# Fitting antibody loops to a DUF6968 domain

An antibody that binds across both a strand and a helix has two chemical problems to solve. Exposed backbone groups need hydrogen-bond partners to replace water, while nonpolar side chains need a surface of complementary shape. This site on a DUF6968 domain-containing protein from Lysobacter posed both problems to an antibody Fv. All structures and binding changes described here were computed predictions, not experimental observations.

Target sequence: MWLAERRLRRVAADGSVATVRVRIGQPRTHRDDCVCAVELDSGSGPASRHEIHGVDAWQAIVLAMGFARAMLQAQLRQGHRLLWPDDDEPYALDDLFPSAK

Starting Fv: VH: QVQLVQSGAEVKKPGASVKVSCKGSSYGNVLLNIHWVRQAPGQRLEWIGEIRILEGEAYYNQKFKGRVTLTVDISASTAYMELSSLRSEDTAVYYCARPKLGRRPLNDLEVWGQGTLVTVSS VL: DVVMTQSPLSLPVTPGEPASISCRSSQSLVDSDGDNYLNWYLQKPGQSPQLLIYGGSNRDSGVPDRFSGSGSGTDFTLKISRVEAEDVGVYYCMQSLNNLSTFGQGTKVEIK

This is the structural model for those sequences.
Amino acid sequence: MWLAERRLRRVAADGSVATVRVRIGQPRTHRDDCVCAVELDSGSGPASRHEIHGVDAWQAIVLAMGFARAMLQAQLRQGHRLLWPDDDEPYALDDLFPSAK
Amino acid sequence: QVQLVQSGAEVKKPGASVKVSCKGSSYGNVLLNIHWVRQAPGQRLEWIGEIRILEGEAYYNQKFKGRVTLTVDISASTAYMELSSLRSEDTAVYYCARPKLGRRPLNDLEVWGQGTLVTVSS
Amino acid sequence: DVVMTQSPLSLPVTPGEPASISCRSSQSLVDSDGDNYLNWYLQKPGQSPQLLIYGGSNRDSGVPDRFSGSGSGTDFTLKISRVEAEDVGVYYCMQSLNNLSTFGQGTKVEIK
């Protein structure tokens, strides 16, 4: 069950365009901790899915959001551009995942 | 029981580099903080450094600063330690370890890899 | 740099005898919230290290009650109330304050 989704357009160096979806799952109890899923689906190949553990649901969500940022940053380091879905405005990770520091 | 799985033993010549990998057991589990520790034959444990994936930062024992690089491949969920300019005194078992999940980052290393023997000899 | 000093470095014991290991830090390991950044590990022969005590005094899951940790600030003690044969190995303290970690020299516990 997904709590939230962020949709982006990804433009590769060769100009190819894909819709990218990053999803955050509902946190669930797992043994002695909580788990929150993070999924990146680029539409080309299998979605990458990761399970993030926290001591409680709050921490699991916070860490899952941090991991979502890390996944999107990895896309940028591969030479992709990330844009908002409805215009050509660049997706600014630092503006959308503000530092706690 | 969850364990960390490390790459196999390596034999290197002085001046070379070695890159040791560390990966958690599967099912999508993510290793957010990974520490590296070594032990030369008959010697004490020696902390090398830590990589924190979310902050994108690494912290290094000053002894190794400039020779060690810690990295992570996020898509493969694999941490790496690379040690350059190898010397014979770098012969050791290299461990990766993960802290206990907790409210604070106390670096209480609960889960350890099996160790990777790196032998440096001419 | 934080210097961690263990004593004794070698500790031969008779089974059933108590054991006590000291760990001293060159700097205080207590943060502003009163938490001690001091952990204890056991490395049994031929094995990876295992966590025994975290935060100075808390036993990790599955660690027997005969192990206890005490102390605060710069002076810490690990006690084994009754040593058993499976307790042989090298015991290490480790500090982890301020994003840097340091191990002590180790204390080898062995049966007489």

Numbering is sequential along each chain. Binder residues carry a chain label, VH or VL, and unlabelled residues belong to the target.

The starting contacts all came from VH. In CDR-H1, VH Gly28 and VH Asn29 hydrogen-bonded to the strand residues Glu51 and His53. VH Val30, VH Leu32, VH Leu54 and the framework residue VH Ile74 gathered around the helical surface bearing Leu63 and Phe67, while CDR-H3 reached Asp33, His53 and Gln59. Each trial was compared with the template, the best design up to that point.

## Trial 1: VH Gly28Thr

Grafting VH Gly28Thr onto the template left its predicted grip about the same. The CDR-H1 glycine had formed a main-chain hydrogen bond with Glu51, whereas threonine rested against that residue, perhaps an even trade. Glycine was retained.

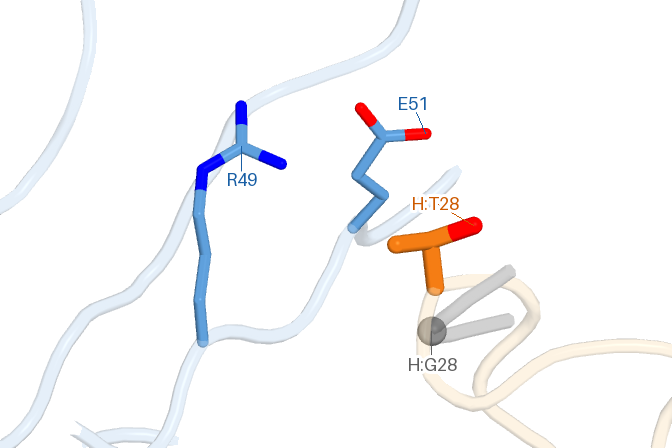
VH Gly28Thr beside Arg49 and Glu51, with the old side chain gray, the new one orange and target residues blue. Each close-up shows one of several predicted models, with close polar atoms joined by dashes; the text counts only contacts that most of the models share.

## Trial 2: VH Asn29Ile and VH Leu32Gly

Given VH Asn29Ile and VH Leu32Gly, predicted binding dropped sharply. These CDR-H1 positions had supplied a hydrogen bond to His53 and packing against Leu63. Isoleucine lacks a polar side chain and glycine has none to pack, so either loss could have mattered, but the variant could not be placed reliably.

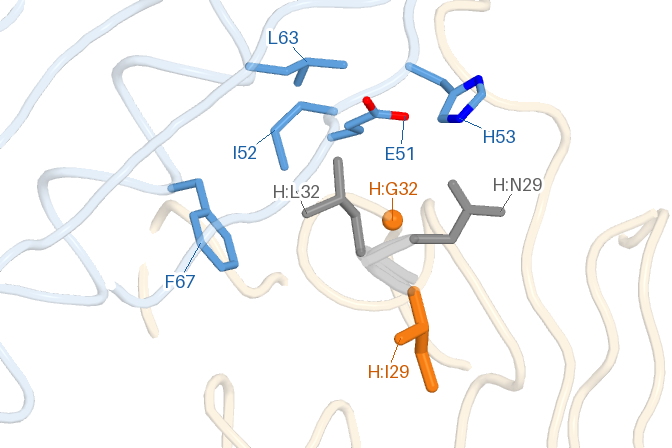
VH Asn29Ile and VH Leu32Gly with Glu51, Ile52, His53, Leu63 and Phe67.

## Trial 3: VH Leu54Pro

Per the model, VH Leu54Pro severely impaired recognition. The CDR-H2 leucine had lain against Leu63, Gly66 and Phe67. No dependable pose emerged for proline, whose ring may have both shortened the nonpolar reach and strained the loop.

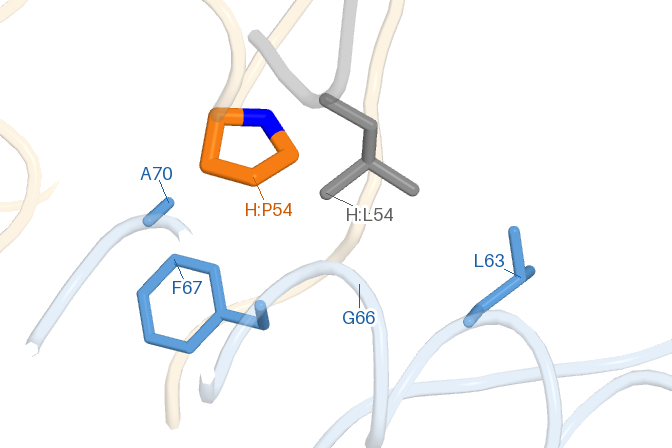
VH Leu54Pro laid onto the earlier pose, with Leu63, Gly66, Phe67 and Ala70.

## Trial 4: VH Gly28Leu and VH Val30Pro

With VH Gly28Leu and VH Val30Pro, the modelled complex seemed more loosely bound. Glycine had bonded to the Glu51 backbone, and valine had touched His50, Ile52 and Phe67. Both substitutions restrict backbone freedom and may have distorted CDR-H1, although the new arrangement was uncertain.

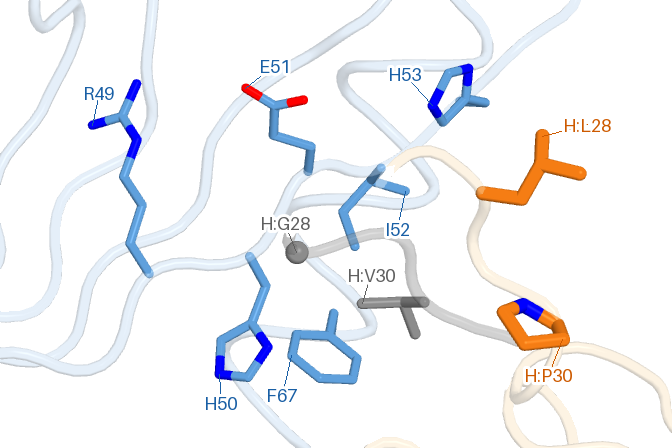
VH Gly28Leu and VH Val30Pro laid onto the earlier pose, with Arg49 through His53 and Phe67.

## Trial 5: VH Val30Tyr and VH Leu54Arg

Introducing VH Val30Tyr and VH Leu54Arg greatly loosened the predicted grip. Both original side chains had met Phe67 and its nonpolar neighbours. A bulky ring and a positive charge plausibly suited that surface poorly, but their effects were not separated and no trustworthy pose was obtained.

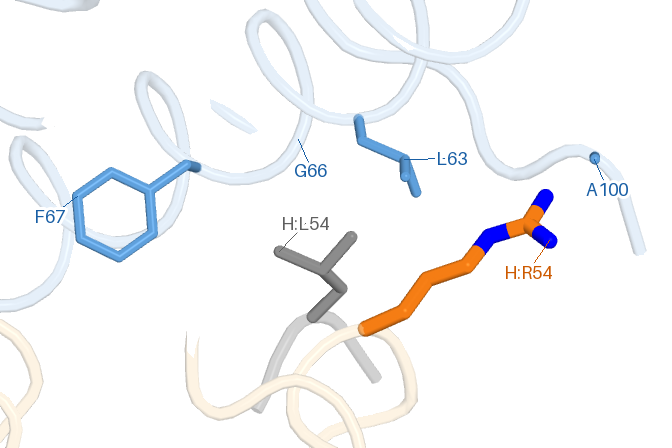
VH Leu54Arg laid onto the earlier pose, with Leu63, Gly66, Phe67 and Ala100.

## Trial 6: VH Gly56Asp and VH Leu101Ile

Given VH Gly56Asp and VH Leu101Ile, predicted binding rose. In CDR-H2, where glycine had made no steady contact, aspartate formed a salt bridge with Arg77. In CDR-H3, isoleucine kept leucine's contact with His53 and exchanged Asp33 for Gly54 and Val55. VH Leu32 also reached Phe67. This trial could not divide the credit, and both substitutions entered the template.

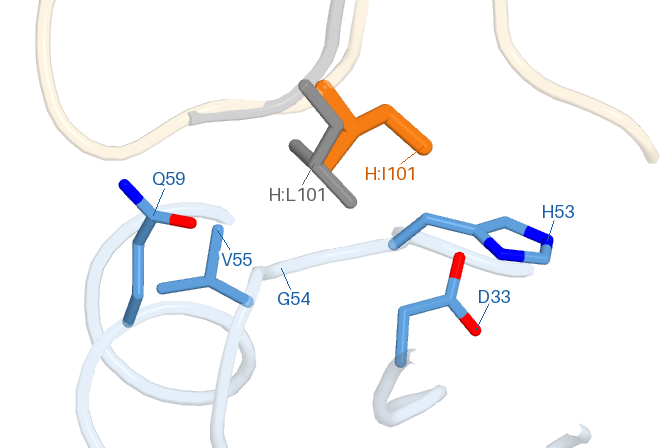
VH Leu101Ile with Asp33, His53, Gly54, Val55 and Gln59.

## Trial 7: VH Asp56Glu

Per the model, VH Asp56Glu probably left recognition intact. The longer acid still paired with Arg77, suggesting that the salt bridge tolerated either length, although VH Leu32 lost touch with Phe67. Aspartate stayed.

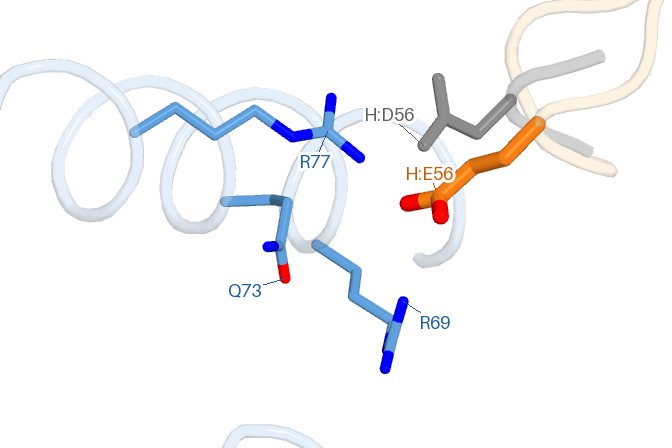
VH Asp56Glu with Arg69, Gln73 and Arg77.

## Trial 8: VH Leu32Lys and VH Ile53Asp

With VH Leu32Lys and VH Ile53Asp, the modelled complex seemed far more loosely bound. Leucine had covered Leu63 and Phe67, while the CDR-H2 isoleucine had only grazed Ala70. The pose was unresolved, but stripping water from charged groups beside this nonpolar patch would probably be costly.

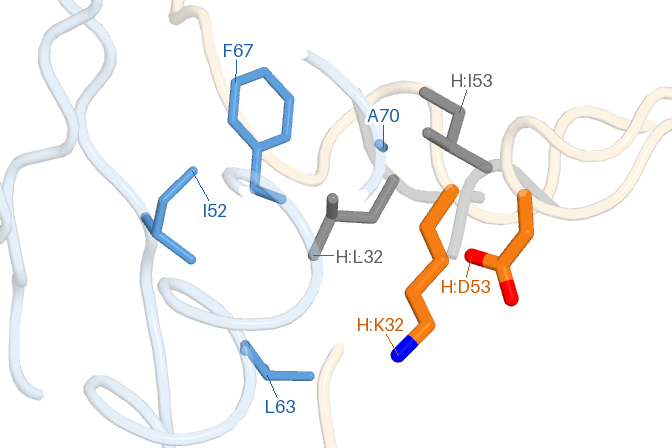
VH Leu32Lys and VH Ile53Asp with Ile52, Leu63, Phe67 and Ala70.

## Trial 9: VH Gly28Ser and VH Leu54Gln

Grafting VH Gly28Ser and VH Leu54Gln onto the template loosened its predicted grip. Serine kept the Glu51 backbone bond and added a hydrogen bond to His50. Glutamine stayed against Gly66 and bonded to the Leu63 backbone, but gave up leucine's packing with Leu63 and Phe67. VH Val30 lost its contacts, while VH Asn29 engaged His53 further and VH Leu31 met Phe67. The gains apparently failed to repay the lost nonpolar packing.

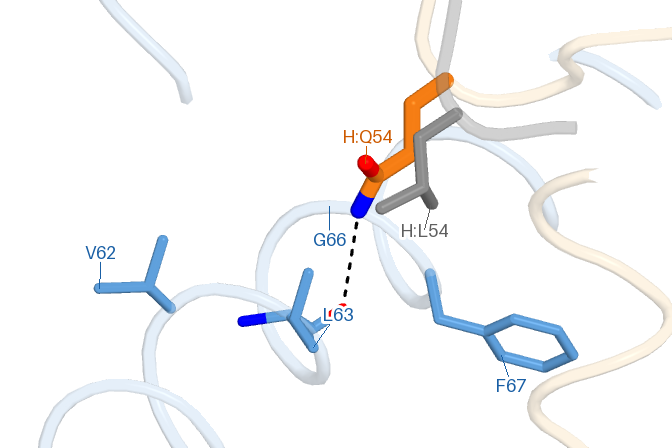
VH Leu54Gln with Val62, Leu63, Gly66 and Phe67.

## Trial 10: VH Ile101Asn

Given VH Ile101Asn, predicted binding stayed about level. Isoleucine had packed against His53, Gly54 and Val55, whereas asparagine merely brushed these, Asp33 and Gln59. VH Val30 also left His50. Close nonpolar packing at VH position 101 thus appeared dispensable, though the template kept isoleucine.

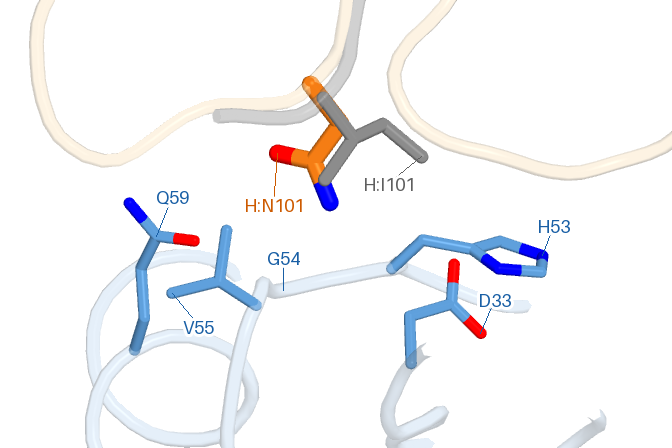
VH Ile101Asn with Asp33, His53, Gly54, Val55 and Gln59.

## Trial 11: VH Gly102Ser

Per the model, VH Gly102Ser enhanced recognition. Both residues made the same backbone hydrogen bond to Gln59, so the contacts did not explain the gain. Serine may have steadied CDR-H3, being less flexible than glycine. It was carried forward.

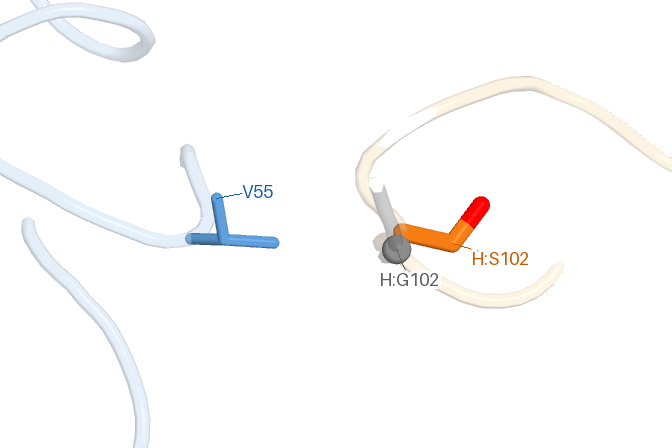
VH Gly102Ser with Val55.

## Trial 12: VH Leu54Tyr

With VH Leu54Tyr, the modelled complex seemed much more loosely bound. Tyrosine kept the contact with Gly66 but lost Leu63 and Phe67, and new packing between VH Tyr27 and His53 did not compensate. A long, flat ring probably fitted the helix less well than leucine's branched tip.

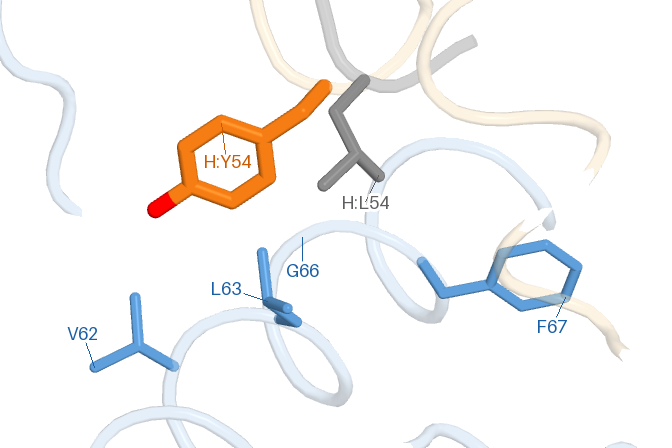
VH Leu54Tyr with Val62, Leu63, Gly66 and Phe67.

## Trial 13: VH Leu32Tyr

Placing VH Leu32Tyr in the template greatly weakened its predicted grip. Leucine had touched Leu63 in this template, whereas tyrosine touched both Leu63 and Phe67 and hydrogen-bonded to their backbone. VH Tyr27 gained His53, but VH Leu54 lost Phe67 and VH Ile74 lost Met71. The larger ring may have made its contacts at its neighbours' expense.

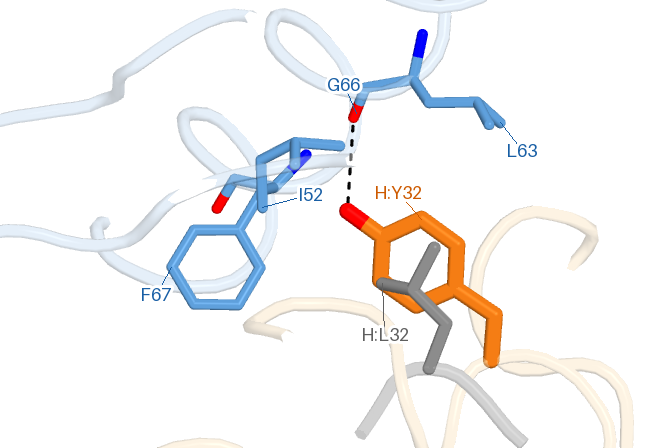
VH Leu32Tyr with Ile52, Leu63, Gly66 and Phe67.

## Trial 14: VH Ile101Leu

Given VH Ile101Leu, predicted binding dropped. Leucine added Asp33 and Val55 to the His53 and Gly54 contacts that isoleucine made in this template, while VH Ile74 lost Met71. This reversion isolated a preference for isoleucine over leucine. Since asparagine had been tolerated, an awkward fit by leucine seemed likelier than a need for more packing.

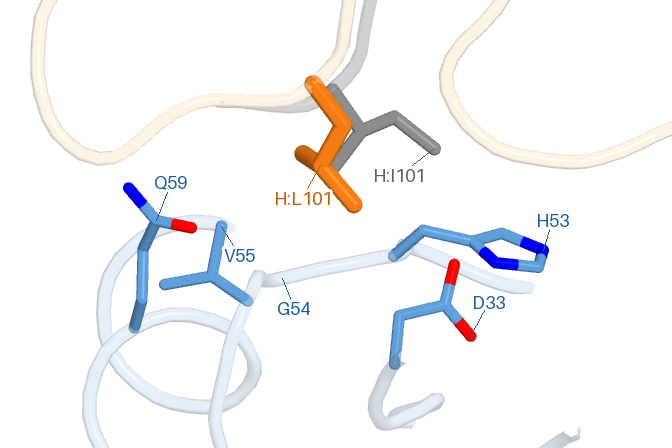
VH Ile101Leu with Asp33, His53, Gly54, Val55 and Gln59.

## Trial 15: VH Ser102Val

Per the model, VH Ser102Val severely impaired recognition. The backbone bond to Gln59 persisted and VH Ile101 gained Asp33, leaving the loss unexplained by contacts. Valine branches close to the main chain and may have disfavored a loop shape open to glycine and serine.

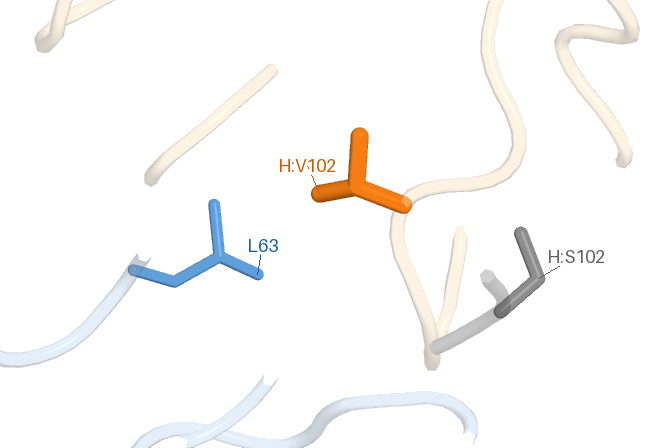
VH Ser102Val with Leu63, the old binder laid onto the new pose.

## Trial 16: VH Leu32Val

With VH Leu32Val, the modelled complex seemed less tightly bound. The shorter side chain lost Leu63 and only skimmed Phe67. Taken with the tyrosine result, this suggested that the position needed leucine's reach without extra bulk.

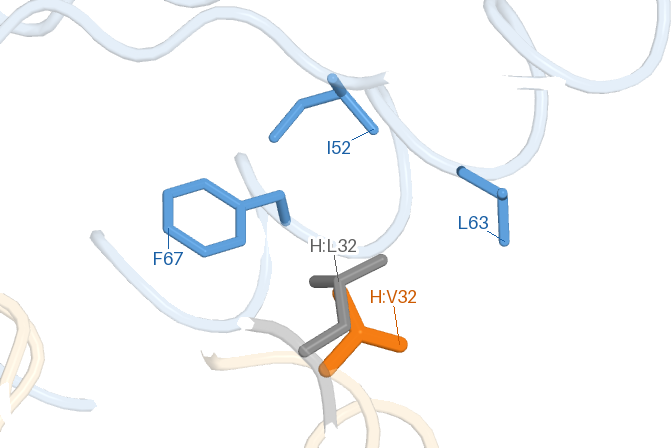
VH Leu32Val with Ile52, Leu63 and Phe67.

## Trial 17: VH Ile53Leu

Grafting VH Ile53Leu onto the template improved its predicted grip. Isoleucine had scarcely reached Ala70, but leucine settled against both Ala70 and Phe67, probably because its branch lies farther from the backbone. VH Leu54 gave up Phe67 as VH Leu31 gained it, VH Tyr27 met His53, and VH Ser26 formed a main-chain hydrogen bond with Glu51. The substitution was kept.

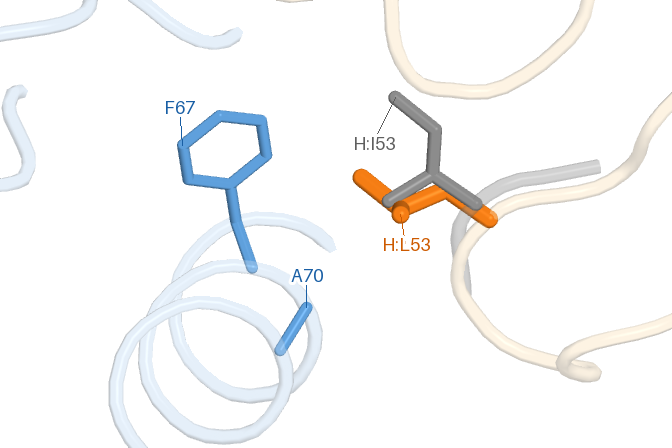
VH Ile53Leu with Phe67 and Ala70.

## VH Ile53Leu, Gly56Asp, Leu101Ile and Gly102Ser together

The best design carried these four VH substitutions and was predicted to bind far better than the starting Fv. Its interface was modelled with moderate confidence.

Final Fv: VH: QVQLVQSGAEVKKPGASVKVSCKGSSYGNVLLNIHWVRQAPGQRLEWIGEIRLLEDEAYYNQKFKGRVTLTVDISASTAYMELSSLRSEDTAVYYCARPKISRRPLNDLEVWGQGTLVTVSS VL: DVVMTQSPLSLPVTPGEPASISCRSSQSLVDSDGDNYLNWYLQKPGQSPQLLIYGGSNRDSGVPDRFSGSGSGTDFTLKISRVEAEDVGVYYCMQSLNNLSTFGQGTKVEIK

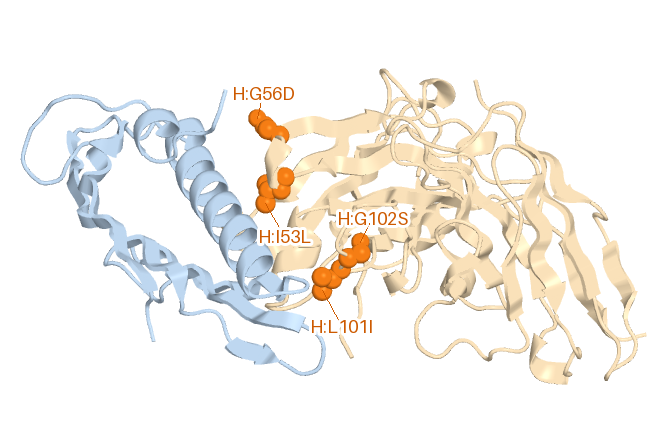
The whole final complex, with the target pale blue, the binder pale orange and side chains that differ from the start as orange spheres.

The predictions favored an aliphatic surface against the helix from Leu63 to Met71, supplied by leucines at VH positions 31, 32, 53 and 54 together with VH Ile74. Along the strand, the preferred design bonded to the Glu51 backbone through VH Ser26 and VH Gly28, and met His53 with VH Tyr27 and VH Asn29. Either acid at VH position 56 paired with Arg77, although that bridge's own contribution was never isolated. In CDR-H3, the predictions favored isoleucine over leucine at VH position 101, with asparagine tolerated, and a small residue, preferably serine, at VH position 102 beside Gln59.

They disfavored valine at VH position 102, a shorter side chain at VH position 32, tyrosine at VH position 32 or 54, and proline at VH position 54. Charges facing the nonpolar patch also fared badly, though only paired substitutions tested them. Around Leu63 and Phe67, side-chain shape appeared to matter more than added hydrogen bonds.